# Antibody substitutions against a contact-dependent growth inhibition immunity protein

The target was a contact-dependent growth inhibition system immunity protein from Enterobacterales.

Target sequence: MDADMSKLCEMDNLVVAYFGQDCDIFDPDMDFDNLLNEYLATSHPFNLRMLLANIQEFEQDPDGLAIFSERYKHDFWPDRWDMTAEQWIGIVKERVINNLHTNGHSSELSHF

Starting antibody Fv (heavy-chain residues prefixed H:, light-chain residues L:, each chain numbered sequentially): VH: QVQLQQSGPGLVKPSGTLSLTCAVSGAPMSDDQRYSWVRQSPGRGLEWIGGIFITGTAYYSPSLKSRVTMSVDQPKNQFSLHLTSVTAADTAVYYCARVEQGLFYWGQGTLVTVSS VL: DIQLTQSPSSLSVSVGDRVTITCRASQAIYNNLAWYQQKPGKAPKLLLYAASYLESGVPSRFSGSGSGTDFTLTISSLQPEDFATYYCQHLGILTFFGGGTKVEIK

Folding the sequences together gives this model.
Amino acid sequence: MDADMSKLCEMDNLVVAYFGQDCDIFDPDMDFDNLLNEYLATSHPFNLRMLLANIQEFEQDPDGLAIFSERYKHDFWPDRWDMTAEQWIGIVKERVINNLHTNGHSSELSHF
Amino acid sequence: QVQLQQSGPGLVKPSGTLSLTCAVSGAPMSDDQRYSWVRQSPGRGLEWIGGIFITGTAYYSPSLKSRVTMSVDQPKNQFSLHLTSVTAADTAVYYCARVEQGLFYWGQGTLVTVSS
Amino acid sequence: DIQLTQSPSSLSVSVGDRVTITCRASQAIYNNLAWYQQKPGKAPKLLLYAASYLESGVPSRFSGSGSGTDFTLTISSLQPEDFATYYCQHLGILTFFGGGTKVEIK
Repeated sequence: MDADMSKLCEMDNLVVAYFGQDCDIFDPDMDFDNLLNEYLATSHPFNLRMLLANIQEFEQDPDGLAIFSERYKHDFWPDRWDMTAEQWIGIVKERVINNLHTNGHSSELSHF
Repeated sequence: QVQLQQSGPGLVKPSGTLSLTCAVSGAPMSDDQRYSWVRQSPGRGLEWIGGIFITGTAYYSPSLKSRVTMSVDQPKNQFSLHLTSVTAADTAVYYCARVEQGLFYWGQGTLVTVSS
Repeated sequence: DIQLTQSPSSLSVSVGDRVTITCRASQAIYNNLAWYQQKPGKAPKLLLYAASYLESGVPSRFSGSGSGTDFTLTISSLQPEDFATYYCQHLGILTFFGGGTKVEIK
């Protein structure tokens, strides 16, 4: 399945605006937990649900990780956090799900 | 209900330090929220100053970064702003805010005037 | 740095008028835009989040549209309590505000 990532661009927001190559201007260490905490605190549950949908599209495509890596090749280097793209996506997914549960948005998770 | 109550002096001399404190009530502070300061010049728009987590991790507006510090006192459920080397351009209403789930929850505002 | 440019800076309108306010971002911010209403002496009050979704308790005469860089707040039929200043906001690692639009009685 070839996902239309331009229409469901919450992954773009997370990758480019929080984890992109320019984030060291704000956090010189580019600490994974600091960046993800920023995203979770500043994102409405609606946007977190959109991110889970974007992740699901990548997971359903047998070429999804290659498509992800190609889309973000100029913005995103998970090696920086000693992670593969697959590991990074998995950790993000779990943290978003846990955040939605903790903040009383469990019903939004029934579609994922 | 979570409420934010600001305190601190309303008058600061030029070249001095502006210091404000925001007390959070109705819920404990946690790592799910970012605590921020925003200012608004009289008759002008809103300007974000910075944000801090209870871990002490802070990000500041690039234009103010060299003069601003924020801190959190988690046992007292408070966070604070310090802005050094103030000038008349720093005269503004200062708001504290709790940022949670992508939304700003604002304090009452404090007018701080920088004048001799 | 992202810049948010609001237009117009002020409006002189009558009760019952349709009001349209725009906010333009200097780079793509997707749907990460909020609208706030502020009355004199008060902190800003949230109206819309995620560009187009109404906050609880906000009247349905308020609506929002747009994504990417161009966003619009619309008041379908202005009421007396709607005379205020309106701000757009982008919330990310840094927070950005538009310059504001003052809506005044004609």

All structures and effects described here were predicted by computer, and none was measured in a laboratory.

## Step 1: H:F53L

H:Phe53, in CDR-H2, packed against target Asn37, Glu38 and Ala41. Replacing it with leucine left predicted affinity about the same, so the starting design remained the template, the best design so far. Leucine kept the Glu38 contact and reached Asn34, while other contacts shifted around it. An aromatic ring appeared unnecessary here.

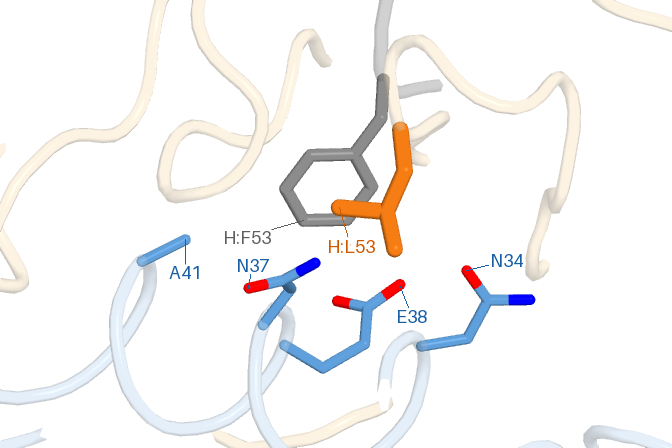
H:F53L with target Asn34, Asn37, Glu38 and Ala41, showing the old side chain in gray, the new one in orange and target residues in blue. The close-ups each come from a single predicted structure, whose polar contacts are dashed; the discussion ignores those that don't recur across predictions.

## Step 2: H:L103E

H:Leu103, in CDR-H3, rested against target His44. With glutamate in its place, the modelled interface improved, and this design became the template. The glutamate made no steady contact with the target, so the contacts did not explain the gain.

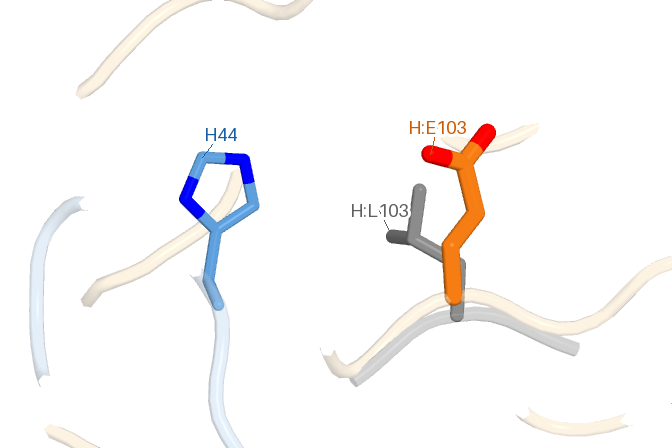
H:L103E beside target His44.

## Step 3: H:Y59W

In CDR-H2, H:Tyr59 lay against target Phe26, Asp27 and Glu38. Tryptophan made no appreciable difference to predicted affinity and was not kept. It preserved that packing and hydrogen-bonded to Glu38, while L:Asn32 lost its hydrogen bond to target Asn47. The larger ring evidently fitted but offered no net advantage.

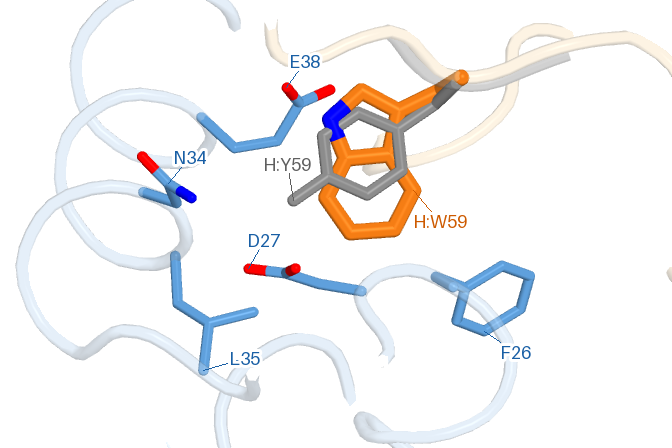
H:Y59W with target Phe26, Asp27 and Glu38.

## Step 4: L:Y30G

L:Tyr30, in CDR-L1, covered target Cys9, Asp12 and Asn13. Removing its side chain decreased predicted affinity, and tyrosine stayed. Glycine had no lasting target contact, and the bond from L:Asn32 to target Asn47 disappeared. Since that bond had also gone harmlessly in step 3, lost packing or a looser loop was the likelier cause.

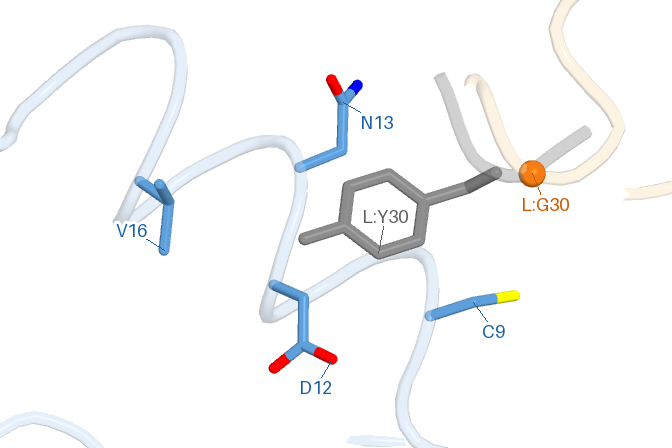
L:Y30G with target Cys9, Asp12, Asn13 and Val16.

## Step 5: H:G102R

H:Gly102, in CDR-H3, formed a backbone-to-backbone hydrogen bond with target Ala41. Arginine brought a large predicted loss and was discarded. The complex could no longer be modelled with confidence, leaving no reliable contacts to examine. Such a close backbone approach probably left little room for a side chain, or required a conformation that glycine adopts most easily.

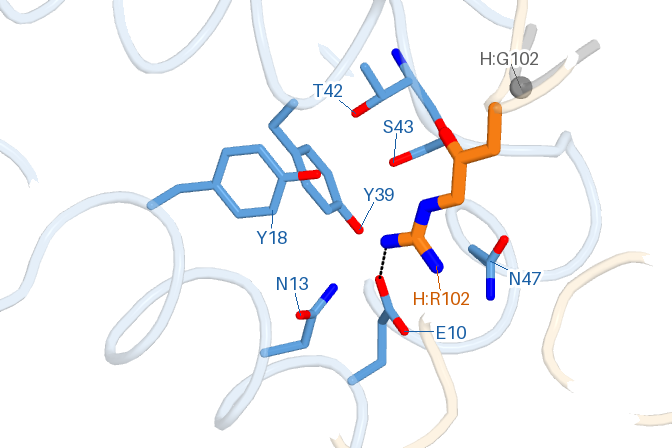
H:G102R with nearby target residues, including Tyr39, Thr42, Ser43 and Asn47.

## Step 6: H:Y59F

This substitution removed the hydroxyl from H:Tyr59, which touched target Phe26, Asp27 and Glu38. Predicted affinity held steady, as did the template. Phenylalanine packed against Phe26, Met30 and Glu38, and L:Asn32 again lost its bond to target Asn47. The hydroxyl seemed dispensable, as all three aromatic residues performed alike.

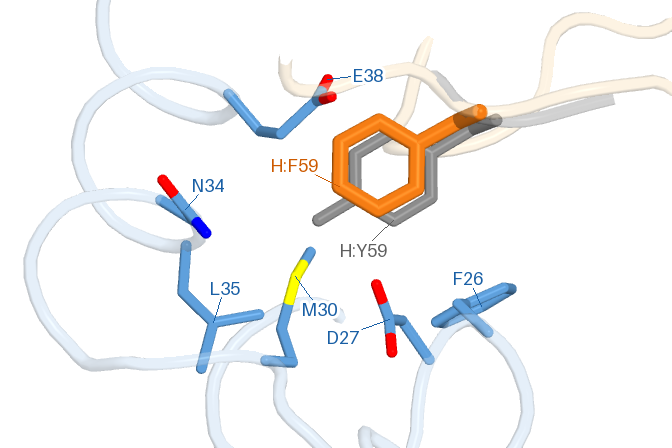
H:Y59F with target Phe26, Asp27, Met30 and Glu38.

## Step 7: H:R34K, H:T57S and H:Y59R

H:Arg34, in CDR-H1, formed a salt bridge with target Glu38. In CDR-H2, H:Thr57 packed against and hydrogen-bonded to target Asn34, and H:Tyr59 lay on Phe26, Asp27 and Glu38. Together the substitutions increased predicted affinity, and all three entered the template.

H:Lys34 kept the salt bridge and also packed against Glu38, whereas H:Ser57 only grazed Asn34. H:Arg59 retained the Phe26 contact and added its own salt bridge to Glu38. Nearby, H:Asp31 gained contact with target Asn37 and H:Asp32 bonded to target Asn99, although the light chain lost contacts with target Cys9 and Asn47. Extra positive charge beside an acidic patch was a plausible cause, but no single substitution could be credited.

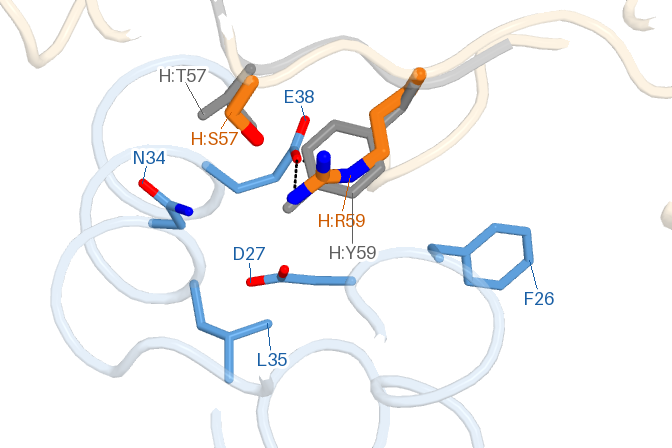
H:Y59R and H:T57S with target Phe26, Asp27, Asn34 and Glu38.

## Step 8: H:D32E

H:Asp32, in CDR-H1, touched target Leu40 and hydrogen-bonded to Asn99. Lengthening it to glutamate gave neither a predicted gain nor a loss, so aspartate remained. Glutamate kept both interactions and formed a salt bridge with target Arg95. That bridge may have merely repaid the cost of ordering a longer side chain and stripping water from the charges.

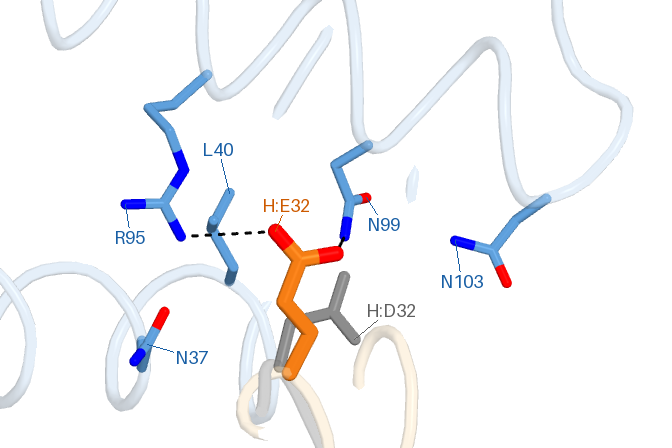
H:D32E with target Leu40, Arg95 and Asn99.

## Step 9: H:V99L

H:Val99, in CDR-H3, scarcely reached target Ala41. The modelled interface was no better or worse with leucine, which was not adopted. Leucine packed against Ala41 and Thr42, but H:Asp31 and H:Lys34 lost their packing on target Asn37 and Glu38, respectively. The added bulk seemed to trade some contacts for others.

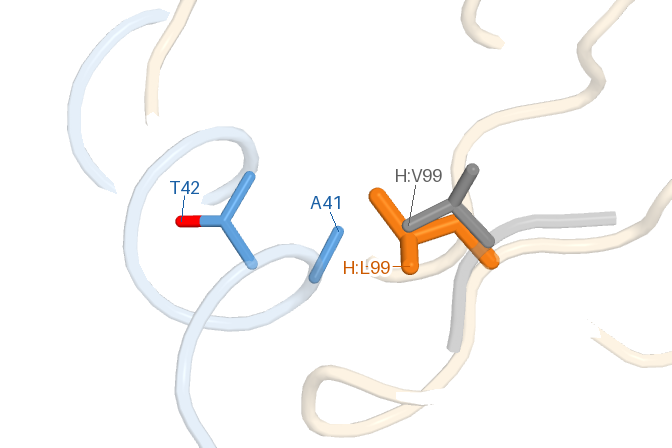
H:V99L with target Ala41 and Thr42.

## Step 10: H:Q101N

H:Gln101, in CDR-H3, bonded through its backbone to that of target Ala41, packed against Pro45 and Asn103, and hydrogen-bonded to Asn99. Shortening it to asparagine produced a predicted gain and a new template.

Asparagine preserved the Ala41, Pro45 and Asn99 interactions and added hydrogen bonds to Asn103 and the backbone of Leu40. Its neighbour H:Glu100 also came to rest on target Asn103. Both side chains end in an amide, so the shorter one probably placed the same group better among these polar partners.

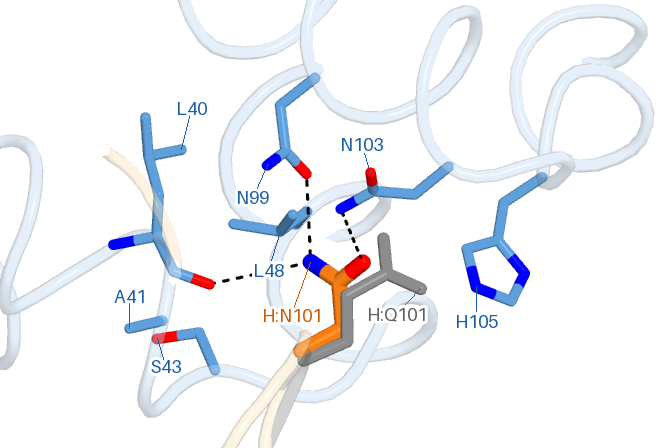
H:Q101N with target Leu40, Ala41, Asn99 and Asn103.

## Step 11: H:Q33R, H:R59G and L:L91E

H:Gln33, in CDR-H1, only brushed target Ala41. H:Arg59 by now packed against target Phe26, bonded to its backbone and formed salt bridges with Asp27 and Glu38. L:Leu91, in CDR-L3, touched target Thr42. The modelled interface deteriorated with this combination, and none of it was kept.

H:Arg33 hydrogen-bonded to target Asn103 and L:Glu91 still touched Thr42, but H:Gly59 had no steady contact, and H:Lys34 stopped packing against Glu38. Losing the H:Arg59 network was the most apparent explanation, though the other two substitutions could have contributed.

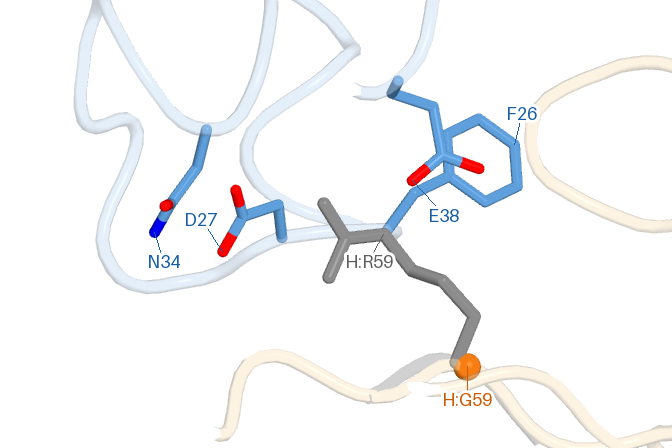
H:R59G with target Phe26, Asp27, Asn34 and Glu38.

## Step 12: L:I93V

L:Ile93, in CDR-L3, packed against target Tyr18, Phe26 and Glu38. Trimming it to valine had little effect on predicted affinity, and the template was retained. Valine lost Phe26 but kept the other partners, suggesting that the longer reach of isoleucine mattered little.

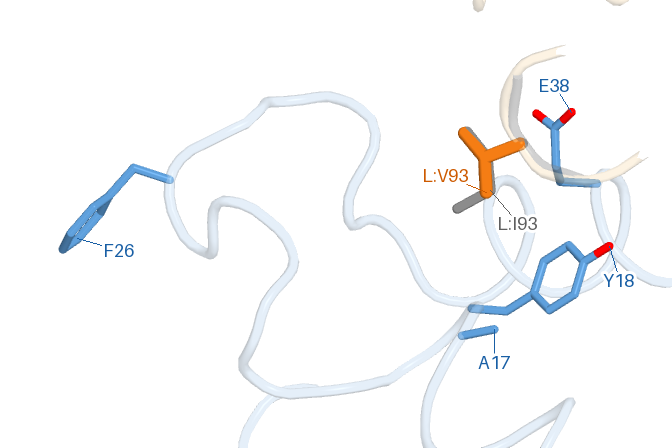
L:I93V with target Tyr18, Phe26 and Glu38.

## Step 13: L:Y53S

L:Tyr53, in CDR-L2, lay against target Phe46. Serine left the modelled interface about as good as before and was not carried forward. It hardly touched Phe46, so the aromatic contact apparently contributed little, perhaps because L:Tyr49 and L:Ala50 also covered that ring.

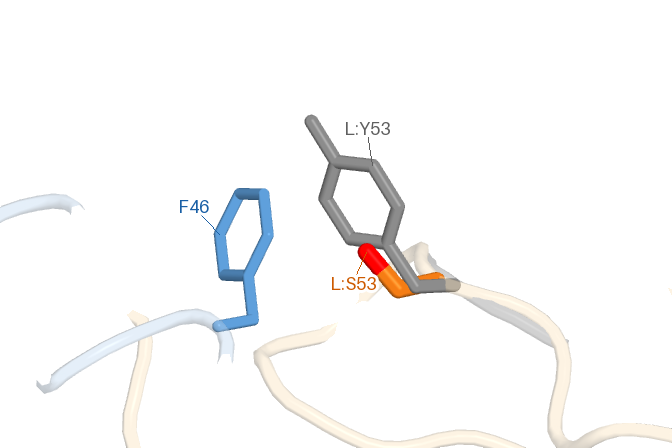
L:Y53S beside target Phe46.

## Step 14: H:G102P, L:Y30N and L:Y53F

H:Gly102 held its backbone bond to target Ala41, and L:Tyr53 packed against Phe46. In this template, L:Tyr30 only skimmed target Asp12, Asn13 and Val16. Predicted affinity decreased sharply with the three substitutions, and the template stood.

L:Phe53 kept the Phe46 contact, and L:Asn30 bonded to the backbone of target Cys9. H:Pro102 packed against target His44 and Pro45 but lost the Ala41 bond. H:Asn101 gained contact with target Ser43 while losing its bonds to Ala41 and Asn103, and L:Tyr49 came off Phe46. Proline lacks a backbone NH and restricts loop shape. Given step 5, the loss of glycine was the leading suspect, although this step did not isolate it.

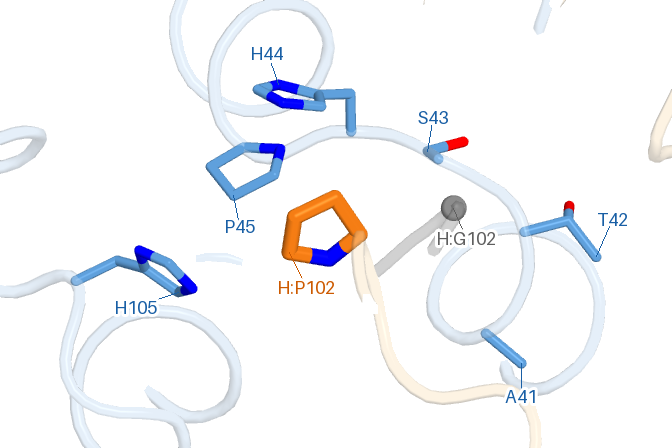
H:G102P with target Ala41, Ser43, His44 and Pro45.

## Step 15: H:K34R, L:Y49H and L:L94R

H:Lys34 packed against target Glu38 and formed a salt bridge with it. The framework residue L:Tyr49 touched target His44 and Phe46, and L:Leu94, in CDR-L3, touched Phe26. The combination was neutral for predicted affinity and was set aside.

H:Arg34 kept the salt bridge, L:His49 packed against and hydrogen-bonded to His44, and L:Arg94 made no steady contact. L:Asn32 regained its bond to target Asn47, while L:Ile93 lost contact with Glu38. Either positive residue seemed workable at H:34, though opposing effects could have cancelled.

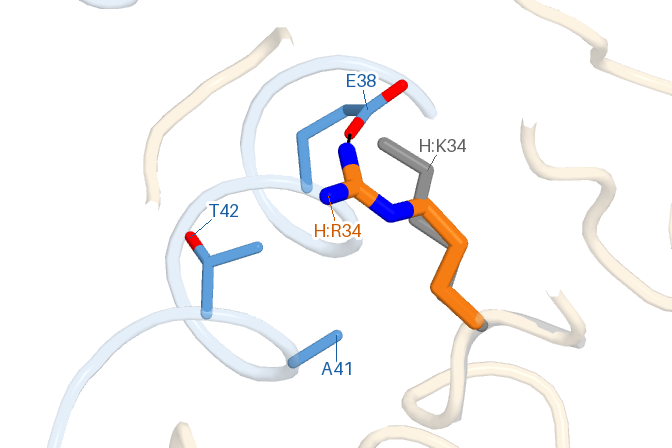
H:K34R with target Glu38, Ala41 and Thr42.

## Step 16: L:Y49H

Here L:Tyr49, which rested on target His44 and Phe46, was replaced on its own. Predicted affinity was again essentially unchanged, and tyrosine stayed. Histidine gave up Phe46 but kept His44 and hydrogen-bonded to it, apparently an even exchange.

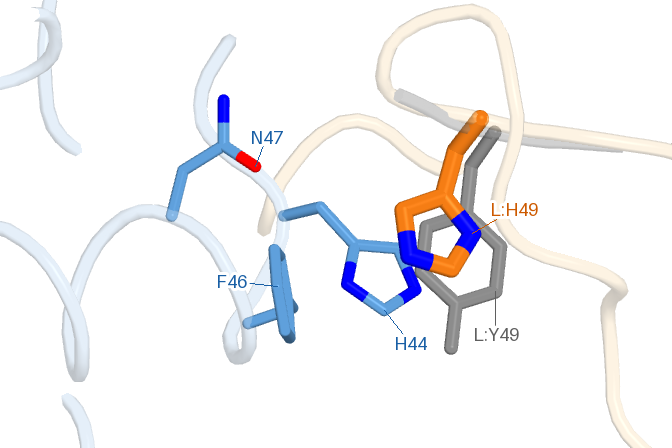
L:Y49H with target His44, Phe46 and Asn47.

## Step 17: L:I93K

Lysine replaced L:Ile93, which sat against target Tyr18, Phe26 and Glu38. No clear predicted gain or loss followed, and the template was unaltered. Lysine packed against Tyr18 and Glu38 and bonded to the Tyr18 backbone, but formed no salt bridge. Elsewhere, H:Ser57 bonded to target Asp29 and H:Lys34 lost its Glu38 packing. The hydrocarbon stem of lysine probably supplied much the same packing as isoleucine or valine.

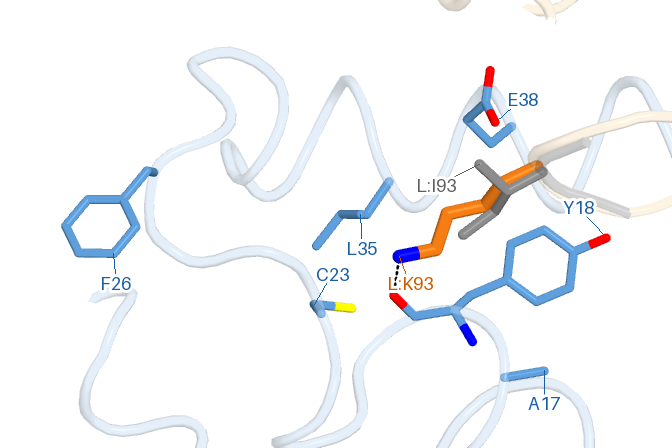
L:I93K with target Tyr18, Phe26 and Glu38.

## Step 18: H:D31Q

H:Asp31, in CDR-H1, packed against target Asn37 and hydrogen-bonded to it through its own backbone. With glutamine the modelled interface stayed level, so aspartate was retained. Both interactions survived, as might be expected when a hydrogen bond uses the main chain and does not need the side-chain charge.

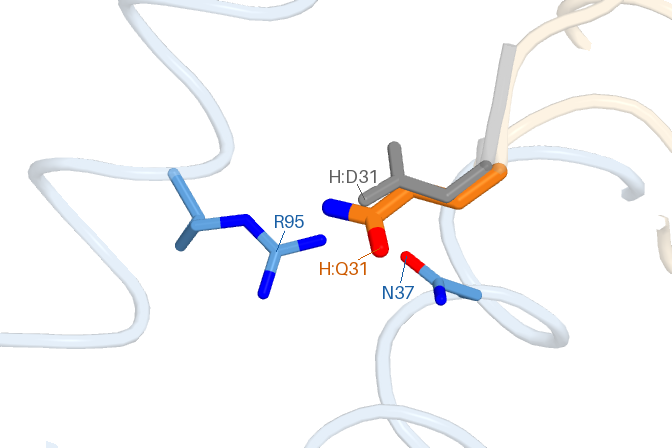
H:D31Q with target Asn37 and Arg95.

## The resulting design

The best design overall was the template from step 10, carrying H:R34K, H:T57S, H:Y59R, H:Q101N and H:L103E. Its interface was modelled confidently and represented a large predicted gain over the start.

Final sequences: VH: QVQLQQSGPGLVKPSGTLSLTCAVSGAPMSDDQKYSWVRQSPGRGLEWIGGIFITGSARYSPSLKSRVTMSVDQPKNQFSLHLTSVTAADTAVYYCARVENGEFYWGQGTLVTVSS VL: DIQLTQSPSSLSVSVGDRVTITCRASQAIYNNLAWYQQKPGKAPKLLLYAASYLESGVPSRFSGSGSGTDFTLTISSLQPEDFATYYCQHLGILTFFGGGTKVEIK

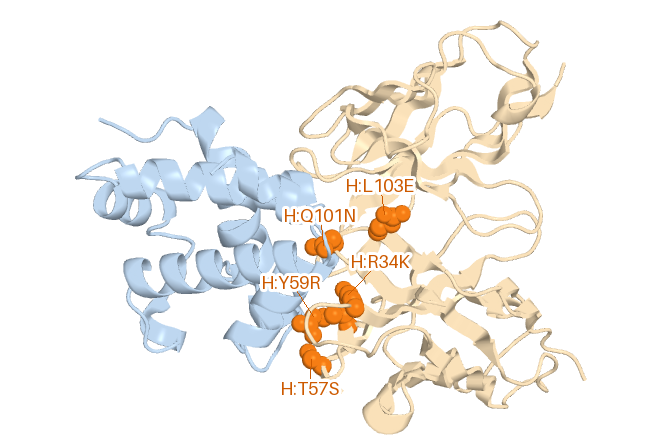
The whole final complex, with the target in pale blue, the binder in pale orange and side chains that differ from the start as orange spheres.

## What the predictions favored for this target

The predictions favored a close backbone approach by CDR-H3 to target Ala41. This went with glycine at H:102 and a short amide at H:101, which bonded to target Leu40, Asn99 and Asn103. Glutamate was preferred to leucine at H:103, for reasons the contacts did not reveal.

The acidic patch at target Asp27 and Glu38 appeared to suit positive side chains: lysine or arginine at H:34, and arginine at H:59, which also packed against Phe26. The evidence for that arginine came only from combined substitutions.

The surrounding contacts were more permissive. H:53 accepted phenylalanine or leucine against target Glu38, L:93 accepted several side chains with hydrocarbon surface against Tyr18, and L:49 and L:53 tolerated changes near His44 and Phe46. Adding a hydrogen bond or salt bridge did not by itself ensure a predicted gain.

Above all, the predictions argued against replacing H:Gly102, since both designs that did so suffered large predicted losses. They also disfavored glycine at L:30 and, less certainly, at H:59.